Mutating a nanobody against an archaeal phosphoribosyltransferase domain-containing protein

The target is a phosphoribosyltransferase domain-containing protein from Archaea.

Target sequence: MRSLEELSKKALELKDKGMSTYEIADELKVQADTVVWLLLHKKDAGQKPKDAYDVYVNWNPIGSSVRRLTLVGRAMADTVREAVESGSMEEPEVVAGIEGGAMALGLIVARSLGKPMASVRPQRLGEKKVAGAINPSFSHVEGKKVLIVDTILRMGETIRAAIETLEAVKAKPVGVTVLANKSGKESIEGIPLRSLVELLPVATQ

Starting nanobody, numbered sequentially along the chain: QVQLVESGGALVQPGGSLRLSCAASGFTFSSPLVRWYRQAPGKEREWVAGMWGKAGTKSYEDSVKGRFTISRDDARNTVYLQMNSLKPEDTAVYYCNVHVKELYWGQGTQVTVSS

The predicted pose of the binder on its target:
């Protein structure tokens, strides 16, 4: 999505599929207020939130290219390798992608680290509850040290739900690697976090 | 037999301090992930603080950063949570959680902050 118009169209598509504002915000990795604004699209007088800012991370140039996914996933794996070598992270035995958009990067990270891959569906407690699960078509995680792979980290709710899901099945989350970190955090629930880029809000006006 | 026992919970006035302890028996700390959680009535359990690895890297939930300090005494197999500048919203049952090979939970200790 290269424009606000395309992003607004995507938000509308997700709403038409029955997703709530909250679920759309989580899918797009933006604030709920941003989703409300996108769904209303182009208010008169060029209105925008004055007391808040947000950024949509368009990673389509990566996600639309297998070659670039491979290069980026290897870079994400290297952040984990470095953390393990320095003692900042425990060595994972399994790499778990967050079900959905993170699975492609999860595959590349798993391959780069030479580890089996799992798929975790974190629980969702919004308007429609979804139970957390480990996808049985991928590697089991019971008794294993698990690296979590995601794309964009905003508030960490998805990662925290993944941690809970993994721990409920007796796995040990030992690290998180993401493409972009909007949260300002260096860890999630005490679990070390690595990212390729950090997005830090700065006041300009 | 593996046990985690929290202690030190009490009734305290706003602005006060408490030190919680979590004593482990039946296993030794070996590169553990140690965490404190809390659960207020009618709310979900939430993470408060964590400590990882041999170096003891510490991390905190934003709402307690600067007020709470996690620490560990490996010789006594005990984890501590020093809680300063307590607020009514800190009222909860506090649980410790230790993950070595397996995940162990304590039974909890009640902290009440009220004037």
């Amino acid at each position: 999505m290269r424009s606000l118009e395309e992003l607004s169209k995507k938000a509308l598509e997700l709403k038409d599929k029955g997703m709530s504002t909250y679920e759309i915000a989580d899918e797009l990795k933006v604030q709920a207020d941003t989703v409300v604004w996108l769904l209303l699209h182009k208010k008169d007088a060029g209105q925008k939130p004055k007391d808040a800012y947000d950024v949509y991370v368009n990673w389509n140039p990566i996600g639309s290219s297998v070659r670039r996914l491979t290069l980026v996933g290897r870079a994400m794996a290297d952040t984990v390798r470095e953390a393990v070598e320095s003692g900042s992270m425990e060595e994972p035995e399994v790499v778990a992608g967050i079900e959905g958009g993170a699975m492609a990067l999860g595959l590349i990270v798993a391959r780069s680290l030479g580890k089996p891959m799992a798929s975790v569906r974190p629980q969702r407690l919004g308007e429609k509850k979804v139970a957390g699960a480990i996808n049985p078509s991928f590697s089991h995680v019971e008794g294993k040290k698990v690296l979590i792979v995601d794309t964009i980290l905003r508030m960490g709710e998805t990662i925290r739900a993944a941690i809970e899901t993994l721990e409920a099945v007796k796995a040990k989350p030992v690290g998180v690697t993401v493409l972009a970190n909007k949260s300002g955090k260096e860890s999630i629930e005490g679990i070390p976090l690595r990212s390729l880029v950090e997005l830090l809000p700065v006041a300009t006006q | 037999q593996v046990q985690l026992v929290e202690s030190g919970g009490a009734l305290v006035q706003p602005g006060g301090s408490l030190r919680l302890s979590c004593a482990a028996s039946g296993f030794t700390f070996s590169s553990p992930l140690v965490r404190w959680y809390r659960q207020a009535p009618g709310k979900e359990r939430e993470w408060v603080a964590g400590m990882w690895g041999k170096a003891g890297t510490k991390s905190y939930e934003d709402s307690v950063k600067g007020r709470f300090t996690i620490s560990r005494d490996d010789a006594r197999n005990t984890v501590y949570l020093q809680m300063n500048s307590l607020k009514p919203e800190d009222t909860a049952v506090y649980y410790c959680n230790v993950h070595v090979k397996e995940l162990y939970w304590g039974q909890g200790t009640q902290v009440t902050v009220s004037s």

All structures and changes in binding described here are computed predictions rather than laboratory measurements.

The first candidate puts isoleucine in place of Trp52, in the nanobody's CDR2, and modelling it suggests far poorer binding to the target. The tryptophan lies against a target loop at Ser88, Met89 and Glu90, whereas the isoleucine variant cannot be placed reliably on the target. A broad, flat indole probably covers this loop in a way that a small branched hydrocarbon cannot. The starting design remains the current lead.

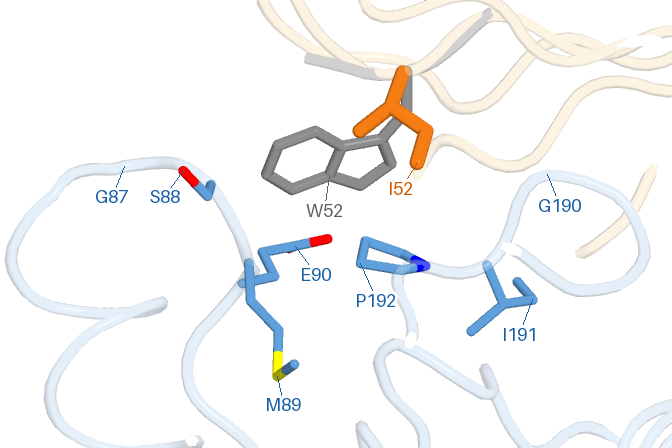
Isoleucine (orange) in place of Trp52 (gray), laid onto the earlier design's pose, with target residues in blue, including Ser88, Met89 and Glu90. Dashes in these pictures mark polar contacts in a single prediction; a bond that most other predictions lack is treated as absent in the text.

Next come tyrosine in place of Ser31 in CDR1 and arginine in place of Val100 in CDR3, a change that seems to hurt predicted binding. Ser31 grazes the target's Glu90 and Lys172, and the tyrosine finds no lasting partner. Val100 makes a backbone hydrogen bond to Lys172, which dwindles to a glancing contact with arginine. A positive side chain may be unwelcome beside that lysine, but either mutation could be responsible, and both are dropped.

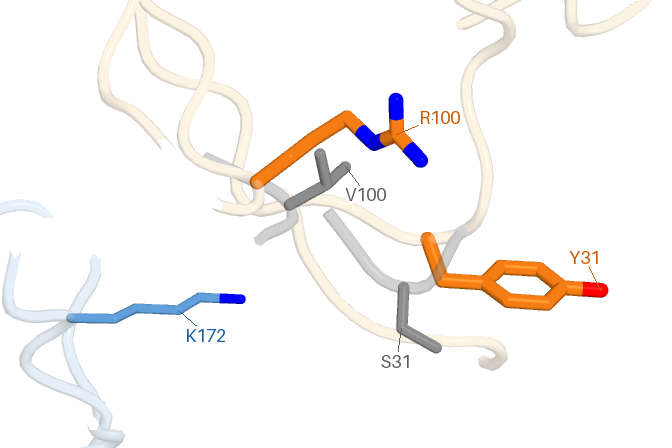
Arginine in place of Val100 and tyrosine in place of Ser31, with the target's Lys172.

Once asparagine is in place of His99 in CDR3, the nanobody is expected to grip the target more tightly than the current lead does. Both side chains rest against the target's Lys172, so the visible differences lie elsewhere. The binder's Glu102 gains a salt bridge to target Lys170, while hydrogen bonds from Ser59 to target Ser187 and from the Val100 backbone to Lys172 disappear. The compact amide may let CDR3 settle into a more favorable position. This candidate becomes the current lead.

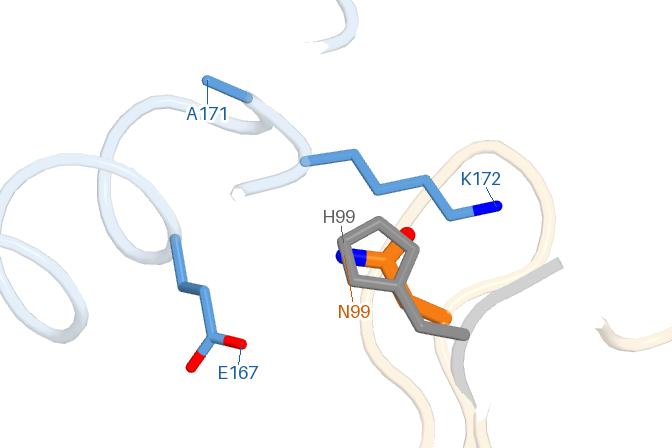
Asparagine in place of His99, with the target's Glu167, Ala171 and Lys172.

With the current lead as the baseline, methionine in place of Arg35 in CDR1 sharply lowers predicted affinity. The arginine forms a salt bridge with Glu167 on a target helix. Methionine is also long and flexible, but it has no charge to offer a carboxylate, and no convincing complex emerges. The charge pair appears to be an anchor, and Arg35 stays.

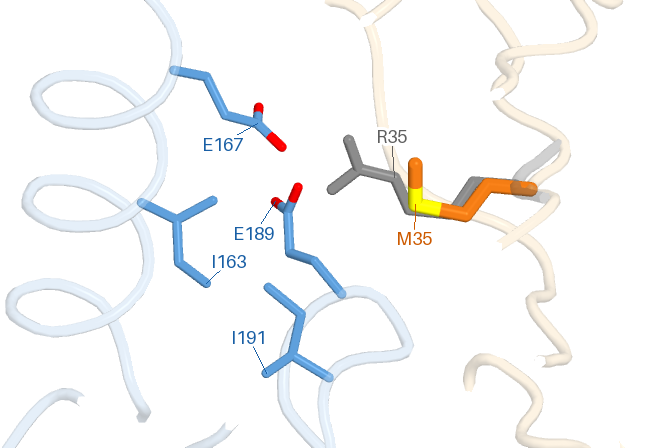
Methionine in place of Arg35, laid onto the earlier design's pose, with the target's Ile163, Glu167, Glu189 and Ile191.

Glutamine in place of Asn99, set against the current lead, comes out far weaker in the prediction. It keeps the asparagine's contact with target Lys172 and even adds a hydrogen bond to the backbone of target Ala171, so the contacts do not explain the loss. Perhaps the extra methylene fits only at some cost to the position of CDR3. Asparagine is retained.

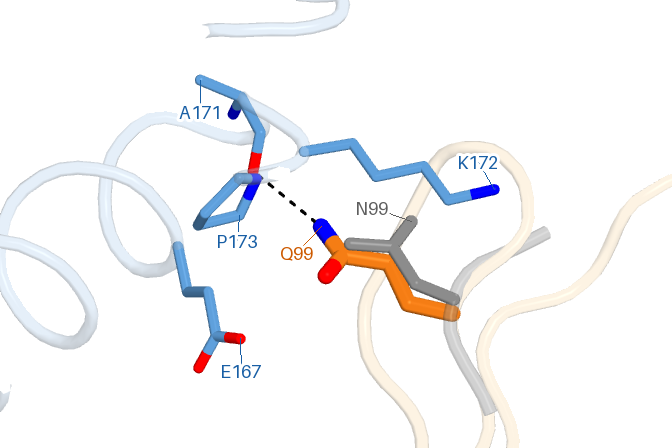
Glutamine in place of Asn99, with the target's Glu167, Ala171, Lys172 and Pro173.

Next to the current lead, a candidate with valine in place of Phe29 in CDR1 and threonine in place of Lys101 in CDR3 is predicted to bind better. Position 29 has no persistent contact with the target in either form, and position 101 only brushes target Lys170 before and after. Removing a positive charge near that lysine could ease repulsion, though an indirect effect of valine on the shape of CDR1 is also possible. Both mutations are carried forward.

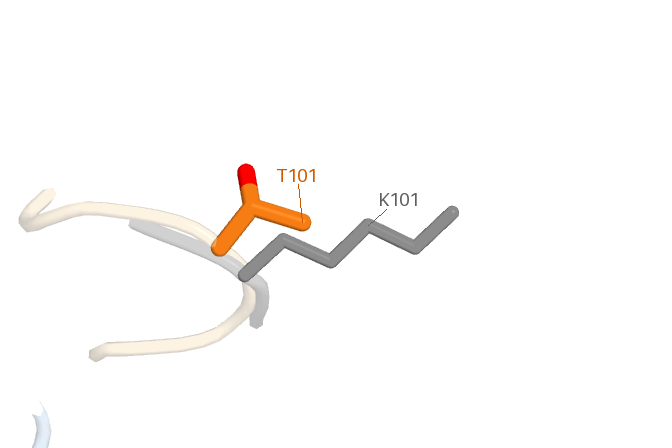
Threonine in place of Lys101, with no target residue close enough to be drawn.

Modelling tyrosine in place of Pro32 in CDR1, isoleucine in place of Lys58 in CDR2 and serine in place of Thr101 in CDR3 suggests better binding. Tyr32 just reaches the target's Lys172, where proline had no regular contact. Position 58 stays off the target, and Ser101 skims target Lys170 as threonine did. Such small differences neither account for the gain nor single out one mutation. All three pass into the current lead.

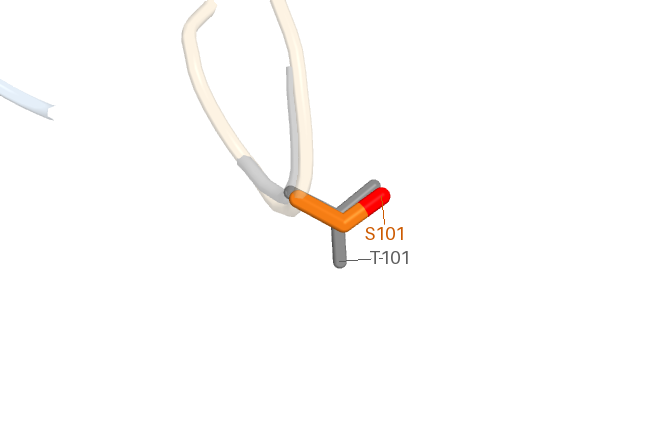
Serine in place of Thr101, with no target residue near enough to appear.

Putting aspartate in place of Tyr32 and glycine in place of Leu103 seems to hurt modelled binding badly. In the current lead, Tyr32 lightly touches target Lys172, and Leu103 in CDR3 leans on the target helix at Glu167. With both replaced, the nanobody has no well-defined binding position. Glycine removes the leucine's packing surface and loosens the backbone, which is a plausible cause, but the aspartate may contribute too. Neither is kept.

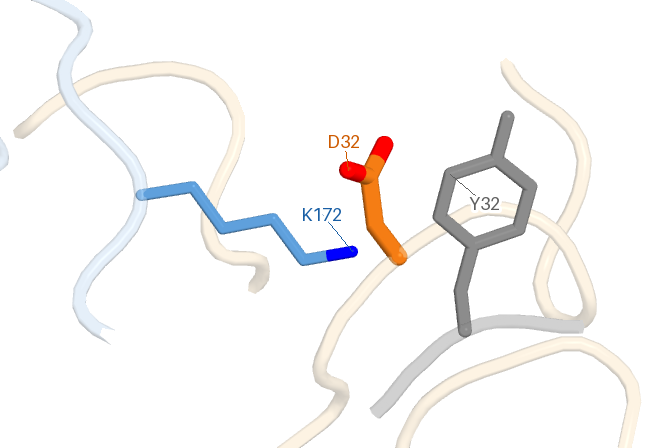
Aspartate in place of Tyr32, with the target's Lys172.

Once glutamine is again put in place of Asn99, now in the updated background, the nanobody is expected to hold the target far more loosely than the current lead does. By this stage Asn99 both lies against target Lys172 and hydrogen bonds to the backbone of target Ala171. Glutamine keeps that bond but trades Lys172 for target Glu167, and over in CDR2, Trp52 loses a contact with target Gly87. That distant loss suggests the longer side chain shifts how the whole nanobody sits. Asn99 stays.

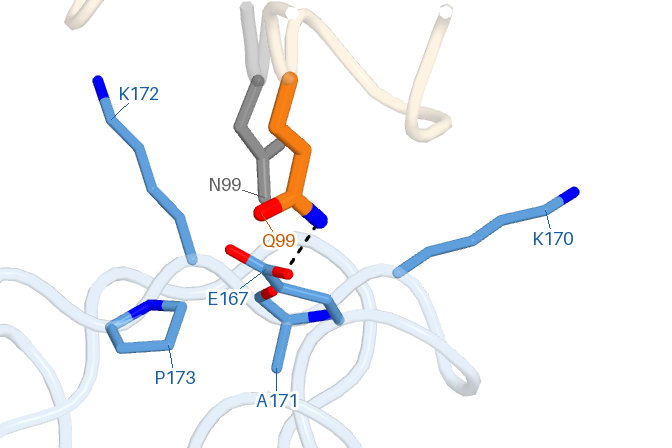
Glutamine in place of Asn99, with the target's Glu167 and Lys170 through Pro173.

Next to the current lead, a candidate combining aspartate in place of Tyr32, asparagine in place of Trp52 and glutamine in place of Asn99 is predicted to bind worse. Asp32 forms a salt bridge with target Lys172 but also sits near the like charge of target Glu90. Asn52 gives up the tryptophan's packing across target Gly87, Ser88 and Met89 for a hydrogen bond to the backbone of target Gly190. Gln99 keeps the contacts that asparagine made.

Elsewhere, the binder's Lys54 gains a salt bridge to target Glu90, Arg35 exchanges its hydrogen bond to the backbone of target Glu189 for a salt bridge with that residue, and Trp47 comes away from target Gly190. The loss is smaller than with glutamine alone, so the rearranged polar contacts may partly compensate, but the current lead stands.

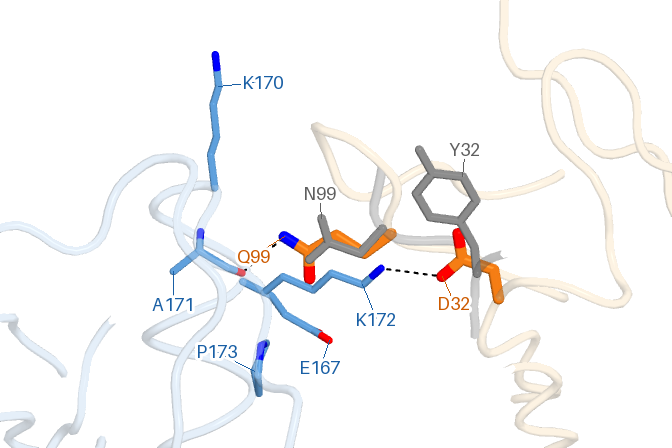
Glutamine in place of Asn99 and aspartate in place of Tyr32, with target residues including Glu167, Ala171 and Lys172.

With the current lead as the baseline, glutamine in place of Asn99 together with tyrosine in place of Glu102 greatly lowers computed affinity. Gln99 bonds to the backbone of target Ala171 and rests on Glu167 instead of Lys172. Tyr102 lies along target Lys170 and hydrogen bonds to it, but cannot reproduce the glutamate's salt bridge. The binder's Ser59 regains its hydrogen bond to target Ser187. Since glutamine alone is already very damaging, the cost of the tyrosine cannot be read from this pair, and both are set aside.

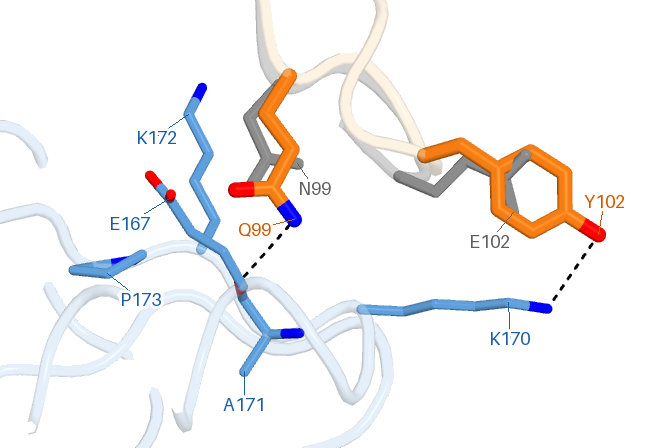
Glutamine in place of Asn99 and tyrosine in place of Glu102, with target residues including Glu167, Lys170 and Ala171.

Lysine in place of Tyr32, alanine in place of Ser59 and tyrosine in place of Ser101, weighed together against the current lead, give weaker predicted binding. Lys32 brings a positive charge close to target Lys172. Ala59, in CDR2, grazes target Ser187 and Gly190 much as serine does, while Tyr101 reaches out to the target's Gly143, Lys144, Lys145 and Lys172. Repulsion at position 32 may outweigh that added surface, although the effects cannot be separated. None of the three is adopted.

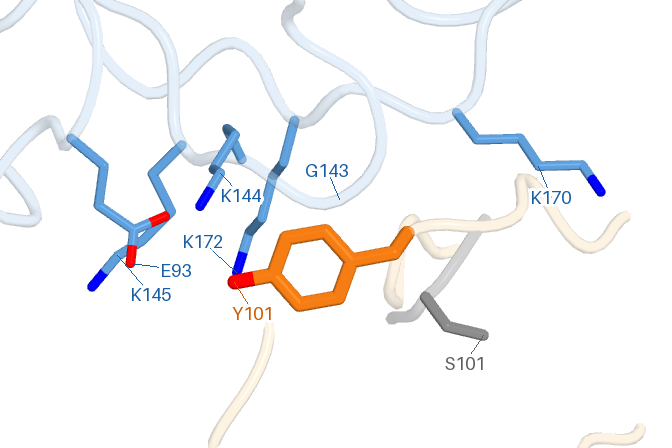
Tyrosine in place of Ser101, with target residues including Gly143, Lys144, Lys145 and Lys172.

Modelling arginine in place of Leu33 in CDR1 and histidine in place of Ser59 suggests far poorer binding. Leu33 sits against target Gly190, and Ser59 lies at the edge of the same target loop, by Ser187 and Gly190. The candidate yields no dependable bound arrangement. Packing against a glycine means approaching the backbone closely, so there may be little room for larger polar side chains, whichever of the two matters more. The current lead is unchanged.

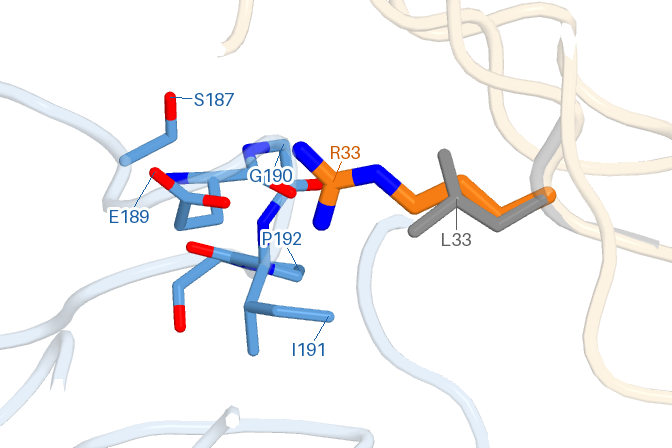
Arginine in place of Leu33, laid onto the earlier design's pose, with target residues including Glu189, Gly190 and Ile191.

Lysine in place of Arg35 seems to hurt predicted binding. In the current lead the arginine has two jobs, a salt bridge to target Glu167 and a hydrogen bond to the backbone of target Glu189, and lysine keeps only the hydrogen bond. Its positive charge may be why the setback is milder than with methionine, but a single amino group apparently cannot span both partners as the forked guanidinium does. Arginine is kept.

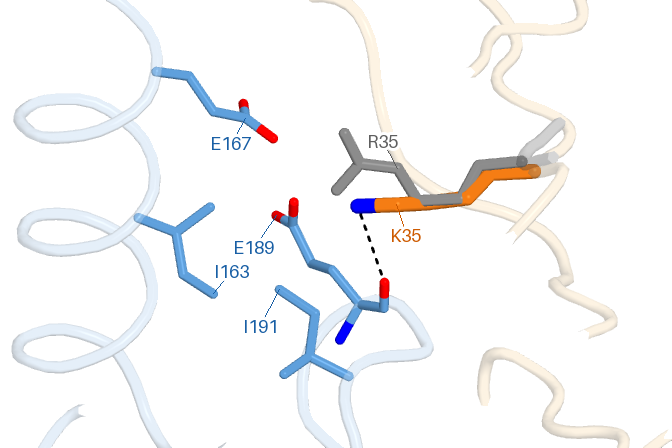
Lysine in place of Arg35, with the target's Ile163, Glu167, Glu189 and Ile191.

Once glutamate is in place of Asn99, the nanobody is expected to grip far more loosely than the current lead does. Asparagine bonds to the backbone of target Ala171 and rests against Lys172, whereas the glutamate variant has no trustworthy placement. Glutamate shares glutamine's extra length, lacks an amide hydrogen to donate and would bring negative charge near target Glu167, any of which could count against it. It is not carried forward.

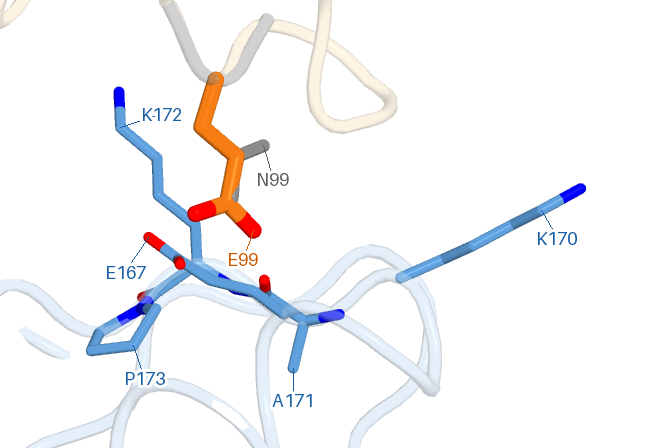
Glutamate in place of Asn99, laid onto the earlier design's pose, with target residues including Glu167, Ala171 and Lys172.

The best design overall is the seventh candidate, which differs from the start by Val29, Tyr32, Ile58, Asn99 and Ser101. It is predicted to bind far better than the starting nanobody, and its interface is modelled with confidence.

Final sequence: QVQLVESGGALVQPGGSLRLSCAASGFTVSSYLVRWYRQAPGKEREWVAGMWGKAGTISYEDSVKGRFTISRDDARNTVYLQMNSLKPEDTAVYYCNVNVSELYWGQGTQVTVSS

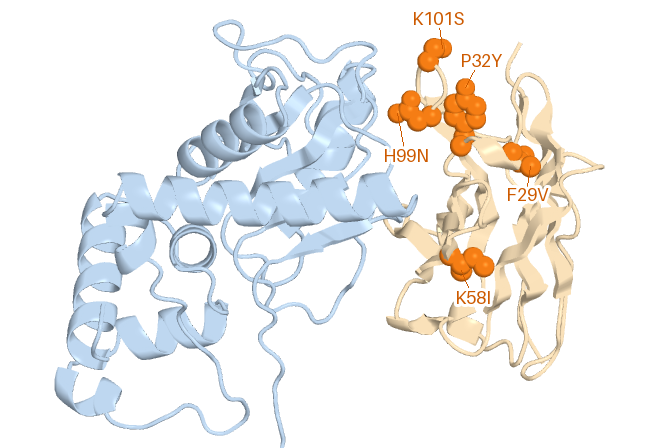
The whole final complex, with the target in pale blue, the nanobody in pale orange and the side chains that differ from the start as orange spheres.

The predictions most clearly favor three binder residues, each tested by single mutations. Position 35 is best served by arginine, which links the target's Glu167 to the backbone of Glu189. Position 52 favors tryptophan, whose broad ring covers the target loop from Gly87 to Met89. Position 99 favors the short, neutral amide of asparagine against target Ala171 and Lys172, with histidine less good and glutamine or glutamate far worse.

Around these, the modelled interface uses leucines at 33 and 103 against target Gly190 and Glu167 respectively, and an acidic Glu102 against target Lys170, though these three are only ever mutated alongside other positions. The nanobody's framework also contributes, untested by mutation: Tyr37 and Trp47 meet target Glu189, with Trp47 also on Gly190, Glu44 rests on target Leu125, and Asp62 pairs with target Lys185. At the rim, the favored designs carry a small neutral residue at 101 and no charge at 32, again on evidence from combined mutations.

The predictions argue against shrinking Trp52, replacing Arg35 even with lysine, and lengthening Asn99. More tentatively, they disfavor glycine at 103, bulky polar groups against target Gly190 and positive charge beside target Lys170 and Lys172. An added hydrogen bond or a wider contact patch is not enough to recommend a candidate, since several that gain one are still predicted to bind less well.